Biochemist: The target is a DUF4398 domain-containing protein from Methylobacter sp., with this sequence: MEFIMKNHRYHLIILFAVAIVSGCTTMPKNASLTEAHNSFNNARTNPDVTNLAALELKAADDALKKADAALEDEDDETVNQLAYLAKQQVAVAEETAKQKAAELAIAYSTAKRTQIQLHVRTAEADAAPNSNSRSHMLSKPNEE

The starting nanobody, numbered sequentially along its chain, is: EVQLVESGGGLVQAGGSLRLSCVASGIPFDPILMAWYRQPPGNERDWVATIWDDSITYADSVKGRFTVSRDNAKNTLYLQMNSLEPEDTATYYCWDQPRKIWGQGTLVTVSS

In silico complex, binder last:
């Protein structure tokens, strides 16, 4: 009851079918550039940064645009350099924003106190002080 | 208690103009620093322009087309928008930096 066909020899001989290899030409990823874009996008959602450090943030954006172009040209050294520069420019923008926000909080408190004092004087007074006492400090940031 | 209310948005054809207003309510004081932002549909809020004391700065995309002004007696900040483009379509917000408050927004739609 044995018809072992030549199947044993045939299933040991397997013709290799040509597999179509889908060459995934993966886009090169650059971790530094990805981090720089993430840093920039996060900073851009903060109105302290966009409002108080717009010029510094623009410098980061310009560096990122150049880095994106360098990635298309497959110039990895330039991509890494511009990504690093962009991250540094975002950090500068964030620190600038913190400094200016602190200065603005002080200026706002001073202005509100002056407004309250002026309201009190207007309600009471018949003798106005000489209003010209601040003219010598007109410049915003003072030159020292 | 303090609120910012934007108005003046609407539908306009490309090349057209709109003037947005942002009225501050509450205790009146001279605003030191205010700004305009916009949020295109499906995108994050982008900076448009800032007024700080007498200094006005603009995003590159709006320079020469948009003008910021204010009327301190009315506690109102204005955005004059000229030569509007479909890319200007967004909800426009004003921002008061010292108080860290946003307005409610006003929708601007620019059709081609």
């Amino acid at each position: 009851m044995e018809f072992i066909m030549k199947n044993h020899r045939y299933h040991l001989i397997i013709l290799f079918a040509v597999a179509i290899v889908s060459g995934c030409t993966t886009m090169p990823k650059n971790a530094s550039l990805t981090e720089a874009h993430n840093s920039f996008n996060n900073a851009r959602t903060n109105p302290d940064v966009t409002n108080l450090a717009a010029l510094e943030l623009k410098a980061a954006d310009d560096a990122l645009k150049k880095a994106d172009a360098a990635l298309e040209d497959e110039d990895d050294e330039t991509v890494n350099q511009l990504a690093y520069l962009a991250k540094q420019q975002v950090a500068v923008a964030e620190e600038t924003a913190k400094q200016k926000a602190a200065e603005l909080a002080i200026a706002y408190s001073t202005a509100k106190r002056t407004q309250i004092q002026l309201h009190v004087r207007t309600a009471e007074a018949d003798a106005a002080p000489n209003s010209n006492s601040r003219s010598h400090m007109l410049s915003k940031p003072n030159e020292e | 208690e303090v609120q910012l209310v934007e108005s003046g948005g609407g539908l306009v054809q490309a090349g057209g103009s709109l003037r947005l207003s942002c009225v501050a309510s509450g205790i009146p004081f001279d605003p030191i620093l205010m700004a305009w932002y916009r949020q295109p549909p499906g995108n994050e809020r982008d900076w448009v322009a800032t007024i700080w004391d007498d200094s006005i700065t603009y995003a590159d995309s709006v320079k020469g087309r948009f003008t910021v002004s204010r009327d301190n007696a009315k506690n109102t900040l204005y955005l004059q928008m000229n030569s509007l483009e479909p890319e200007d379509t967004a909800t426009y917000y004003c921002w008061d930096q010292p108080r860290k408050i946003w307005g409610q927004g006003t929708l601007v739609t620019v059709s081609s």

Structural biologist: Every structure and every effect on binding here is a computational prediction, not a measurement.

Biochemist: Could Phe29→Asn with Trp95→Asp give the binder a tighter hold on the target?

Structural biologist: No, the predicted hold is looser. Phe29 in CDR1 originally rests against the target's Tyr108, and Trp95 in CDR3 against its Pro47. Small polar replacements probably cover these ring surfaces poorly, though the variant has no reliable pose to inspect.

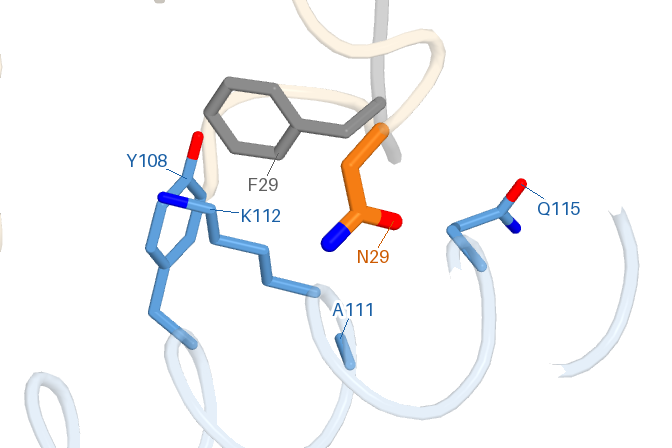
Phe29→Asn near target Tyr108 and Gln115, with the old side chain gray, the new one orange and target residues blue. Here and below, any dashes link polar atoms that lie close in one sampled model; the text counts only contacts that most of the models share.

Biochemist: Should I expect Phe29→Asp, Ala35→Asn and Thr50→Asn to boost binding?

Structural biologist: No, expect a decline. In the parent sequence, Ala35 in CDR1 grazes the target's Asn51, and Thr50 in CDR2 hydrogen-bonds to it. The new pose is uncertain, but a charge replacing the ring beside target Tyr108 may be costly.

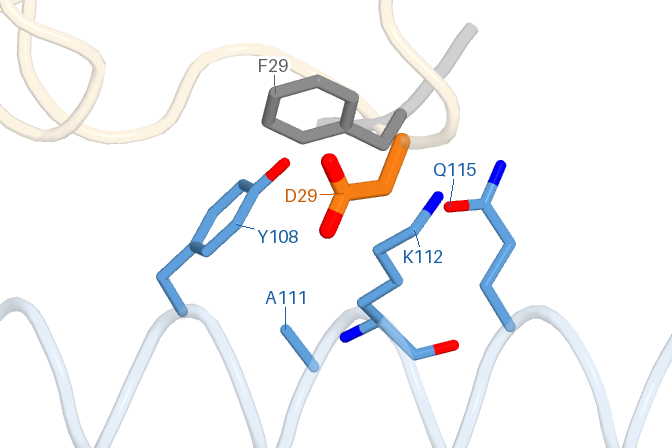
Phe29→Asp, overlaid on the earlier pose, near target Tyr108, Ala111 and Lys112.

Biochemist: Do Ala35→Arg and Arg99→His make this a weaker binder?

Structural biologist: Yes, it is predicted to be weaker, with no trustworthy pose. Ala35 and CDR3's Arg99 only brush the target's Asn51 and Tyr108, respectively. There is little contact to lose, so perhaps arginine is too bulky at 35.

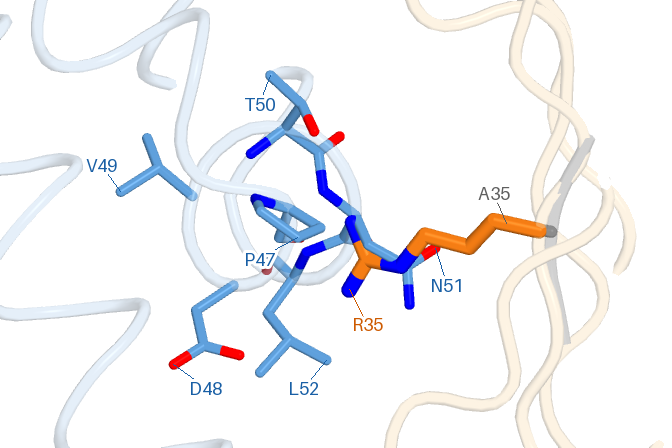
Ala35→Arg, overlaid on the earlier pose, near target Pro47 and Asn51.

Biochemist: True or false: with Phe29→Val, Ile32→Val and Thr50→Ile, the binder no longer binds as well as the parent sequence.

Structural biologist: True, it is expected to binds less well, and its placement is unresolved. Both valines shrink CDR1 side chains that lean on the target's Tyr108, while isoleucine lacks the hydroxyl Thr50 can offer to target Asn51. Either loss could matter.

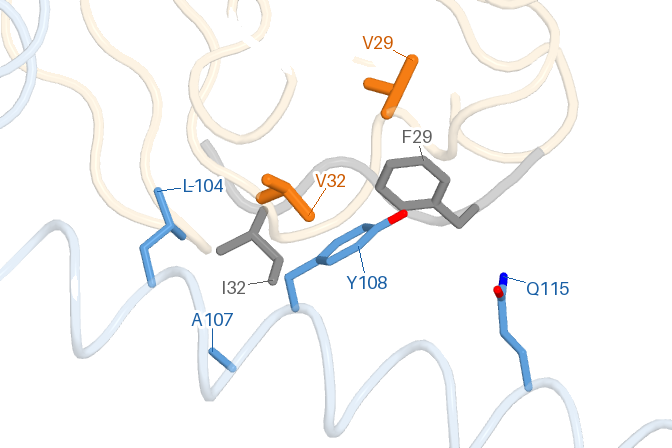
Ile32→Val and Phe29→Val near target Leu104, Ala107 and Tyr108.

Biochemist: Could Leu33→Arg and Ala35→Ile tighten the hold?

Structural biologist: No, the computed hold loosens, and no convincing pose emerges. Leu33 in CDR1 meets the target's Leu104, an oily partner that probably suits arginine poorly. Position 35 also grows again, so crowding is possible.

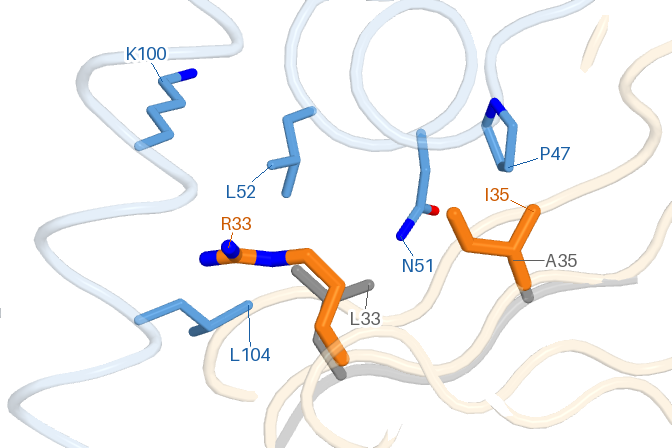
Leu33→Arg and Ala35→Ile, overlaid on the earlier pose, near target Asn51 and Leu104.

Biochemist: Should I expect a boost from Leu33→Val, Gln97→Arg and Lys100→Arg?

Structural biologist: No, a decline is predicted. In CDR3, Gln97 hydrogen-bonds to the target's Asp48 and Asn51 and contacts its Leu52 and Leu104, while Lys100 forms a salt bridge with Asp48. Arginine may not fit the enclosed spot at 97, but the variant's pose is too uncertain to tell.

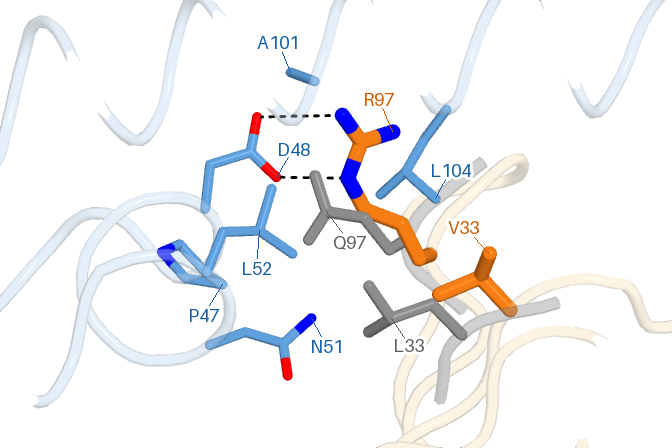
Gln97→Arg and Leu33→Val near target Asp48, Asn51, Leu52 and Leu104.

Biochemist: I wonder whether Leu33→Val, Pro98→Val and Lys100→Arg weaken the binder.

Structural biologist: It is not weaker but stronger, by prediction, and becomes the parent sequence. Arg100 keeps the salt bridge to the target's Asp48. Val98 keeps proline's contact with target Tyr108 but leaves Leu104, which Val33 now only skims. The binder's Thr50 settles against target Asn51, while its Ile32 loses Tyr108. These mixed changes don't explain the gain, though the two shared swaps suggest Arg97 hurt the previous variant, Val98 helps this one, or both.

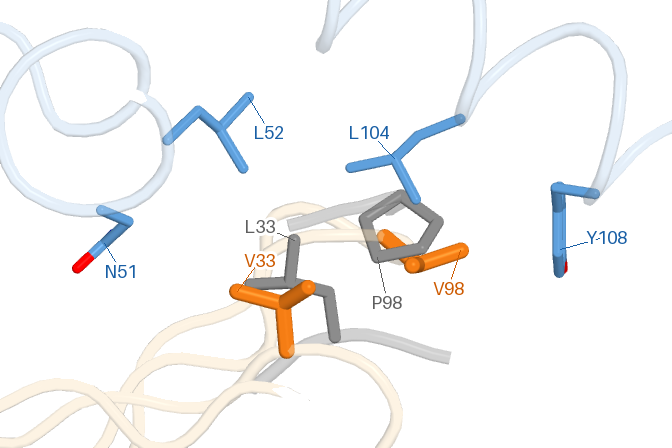
Leu33→Val and Pro98→Val near target Leu52, Leu104 and Tyr108.

Biochemist: True or false: Trp52→Tyr, Gln97→Leu and Arg99→Ile leave it binding less well than the parent sequence.

Structural biologist: True, in the prediction. Tyr52 in CDR2 keeps the target's Leu52 and adds Leu104, and Ile99 fits more closely against Tyr108. But Leu97 gives up glutamine's hydrogen bonds to target Asp48 and Asn51, which may outweigh the added packing.

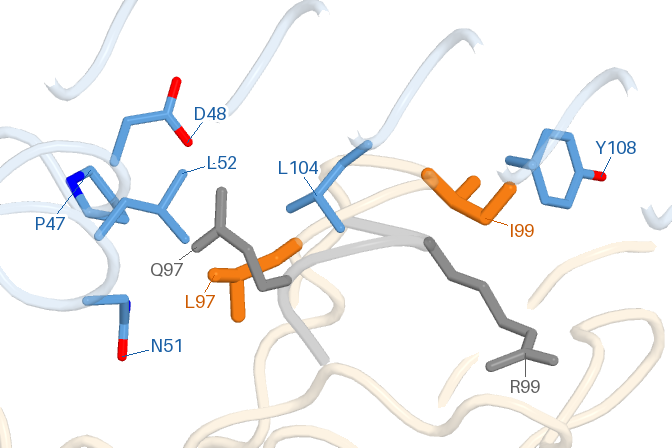
Gln97→Leu and Arg99→Ile near target Asp48, Asn51 and Tyr108.

Biochemist: Could Thr50→Ser, Gln97→Tyr and Arg100→Tyr give a tighter hold?

Structural biologist: No, the modelled hold is far looser, with no dependable pose. The swaps alter two partners of the target's Asn51 and remove the positive charge facing its Asp48, plausibly disrupting that whole polar patch.

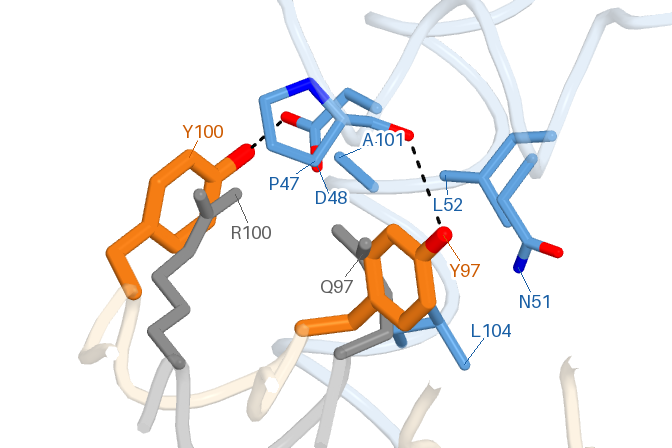
Gln97→Tyr and Arg100→Tyr near target Pro47, Asp48 and Asn51.

Biochemist: Should I expect Phe29→Ile, Asp30→Glu and Gln97→His to boost binding?

Structural biologist: Yes, a boost is predicted, and all three carry forward. His97 retains the hydrogen bonds to the target's Asp48 and Asn51 while its ring lies against both, plus Pro47 and Leu52. Phe29 has no steady contact in the parent sequence, whereas Ile29 reaches target Tyr108, Ala111, Lys112 and Gln115. The binder's Ile32 also gains contacts, while position 30 stays unengaged. Better packing with polar bonds intact is a plausible explanation.

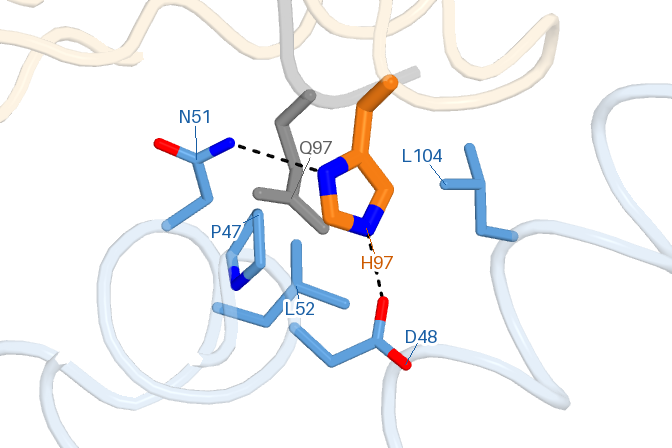
Gln97→His near target Pro47, Asp48, Asn51 and Leu52.

Biochemist: Would Glu30→Asp, Val33→Leu and Trp52→Tyr make it a weaker binder?

Structural biologist: Yes, weaker in the model. Position 33 shifts from the target's Leu104 toward Asn51 and Leu52, and Tyr52 only grazes the two leucines that tryptophan contacts. Asp30 stays unengaged, but the binder's Ile29 loses target Tyr108, Ala111 and Lys112, so CDR1 may be seated less well.

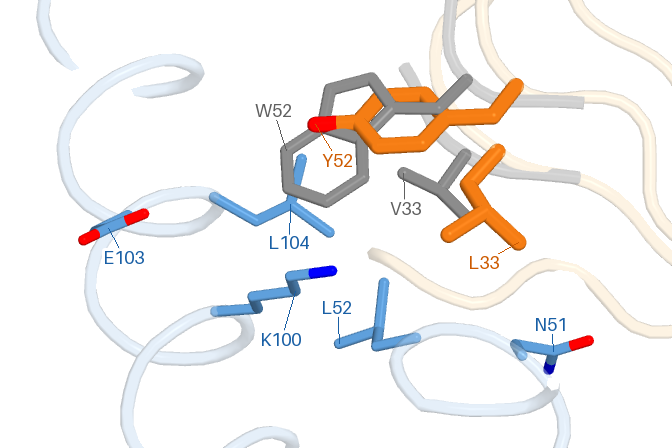
Trp52→Tyr and Val33→Leu near target Asn51, Leu52 and Leu104.

Biochemist: True or false: with Thr57→Ser and Arg100→Asn, it no longer matches the parent sequence's binding.

Structural biologist: True, predicted binding is far poorer, and the pose is undefined. Thr57 in CDR2 hardly reaches the target's Ala54, so the likelier cause is the short, neutral Asn100, which cannot form a salt bridge with target Asp48.

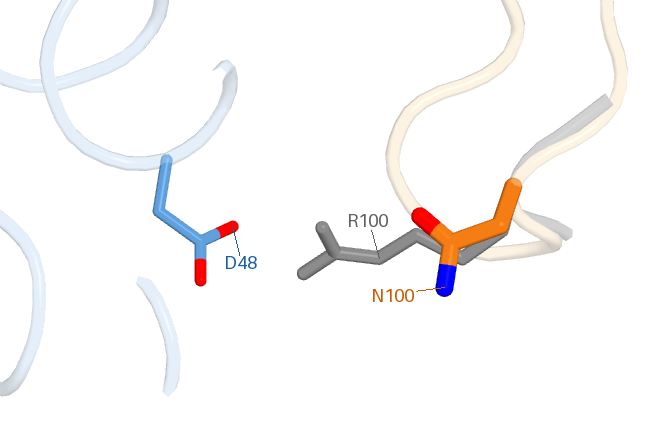
Arg100→Asn, overlaid on the earlier pose, near target Asp48.

Biochemist: Could Pro28→Thr and Trp52→Tyr give a tighter hold?

Structural biologist: Yes, the predicted hold is tighter, making this the parent sequence. Tyr52 keeps the target's Leu52 and Leu104 but drops its Lys100. In CDR1, Pro28's backbone hydrogen bond to target Gln115 gives way to a faint touch from Thr28. These losses don't explain the gain. Tyr52 also appears in two losing variants, so its value may depend on the accompanying swaps.

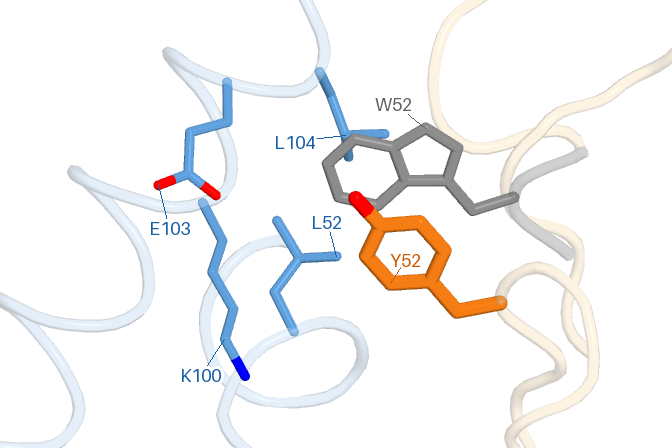
Trp52→Tyr near target Leu52, Lys100 and Leu104.

Biochemist: Should I expect Val33→Ile and Thr57→Lys to boost binding?

Structural biologist: No, expect a steep decline. Ile33 keeps the target's Leu104 but loses Leu52, and Lys57 merely brushes target Ala54 and Leu55. The binder's Ile32 and Tyr52 both lose Leu104, and Ile32 loses Tyr108 too. The larger residue at 33 may push its neighbors away, though Lys57 could contribute.

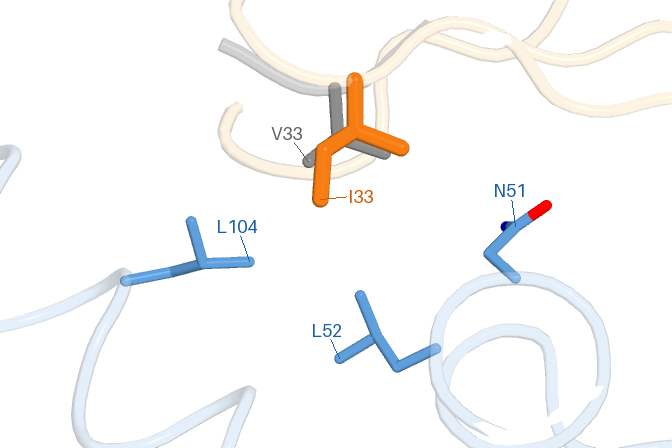
Val33→Ile near target Asn51, Leu52 and Leu104.

Biochemist: Can you tell me whether Thr28→Ile, Glu30→Ala and Arg100→Val weaken the binder?

Structural biologist: Yes, it is computed to be much weaker and has no credible pose. Thr28 and Glu30 offer little direct contact, so suspicion again falls on losing Arg100's salt bridge to the target's Asp48.

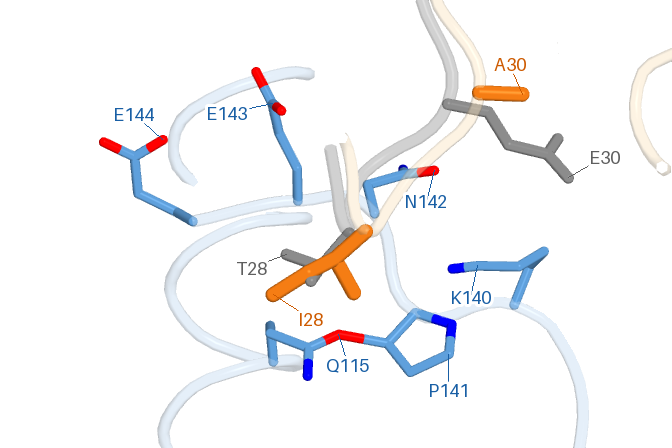
Thr28→Ile and Glu30→Ala, overlaid on the earlier pose, with target Gln115 and Lys140 through Glu144.

Biochemist: True or false: Thr28→Arg and His97→Asn leave it binding less well than the parent sequence.

Structural biologist: True, it is predicted to bind less well. Arg28, like threonine, just skims the target's Gln115. Asn97 hydrogen-bonds to target Asp48 and Asn51 but lacks the ring's close fit against them, Pro47 and Leu52, and the pose shifts. Hydrogen bonding alone may not be enough here.

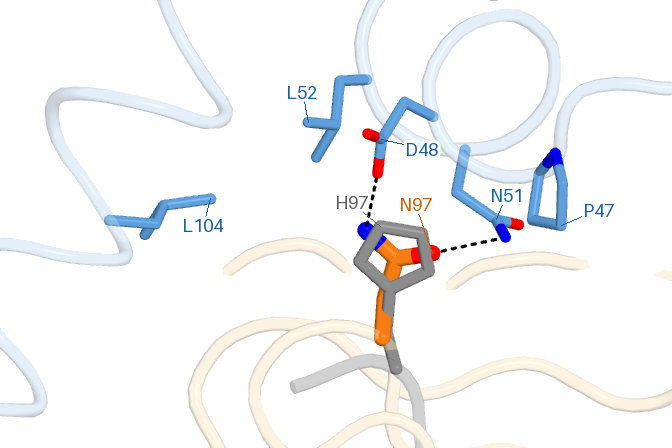
His97→Asn near target Pro47, Asp48, Asn51 and Leu52.

Biochemist: Could Glu30→Asp, Tyr52→Phe and His97→Phe tighten the hold?

Structural biologist: No, the predicted hold is far looser, without a reliable pose. Phe97 offers a ring but cannot supply histidine's hydrogen bond to the target's Asp48. That is a plausible cause, though the hydroxyl lost at 52 and the shorter side chain at 30 aren't ruled out.

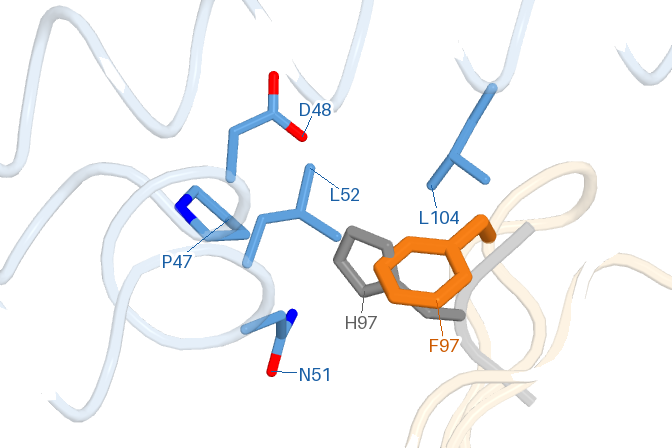
His97→Phe near target Pro47, Asp48, Asn51 and Leu52.

Biochemist: Which design comes out best overall?

Structural biologist: The one carrying Pro28→Thr, Phe29→Ile, Asp30→Glu, Leu33→Val, Trp52→Tyr, Gln97→His, Pro98→Val and Lys100→Arg. It is predicted to bind far better than the start, with moderate confidence in the interface.

Its sequence is: EVQLVESGGGLVQAGGSLRLSCVASGITIEPIVMAWYRQPPGNERDWVATIYDDSITYADSVKGRFTVSRDNAKNTLYLQMNSLEPEDTATYYCWDHVRRIWGQGTLVTVSS

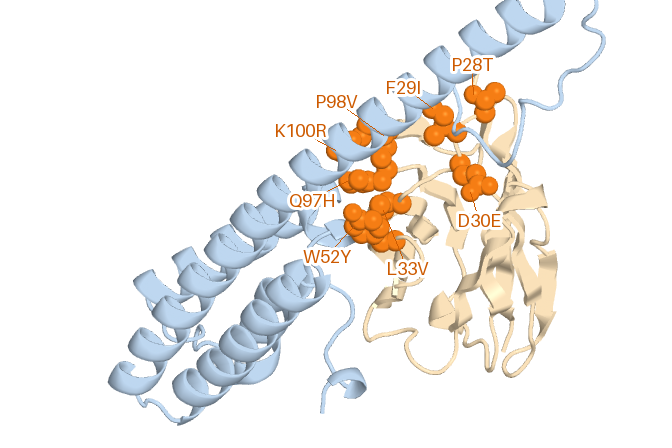
The final complex, with the target pale blue, the binder pale orange and side chains that differ from the start as orange spheres.

Biochemist: What does this target want from a binder?

Structural biologist: The predictions favor complementing two helical patches. Around the target's Pro47, Asp48 and Asn51, they favor Trp95 against the proline, a positive charge at 100, and histidine at 97, which both packs and hydrogen-bonds. The binder's Thr50 and framework residues Tyr37 and Trp47 hydrogen-bond to Asn51, and its Asp60 pairs with target Lys58.

Across the target's Leu52, Leu104 and Tyr108, they favor hydrophobic surfaces: isoleucines at binder positions 29 and 32, valines at 33 and 98, and an aromatic ring at 52.

They disfavor variants with a neutral residue at 100, a purely hydrophobic or oversized one at 97, a polar one at 29, or added bulk at 33 or 35. Since swaps always come in groups, each of these preferences is an inference.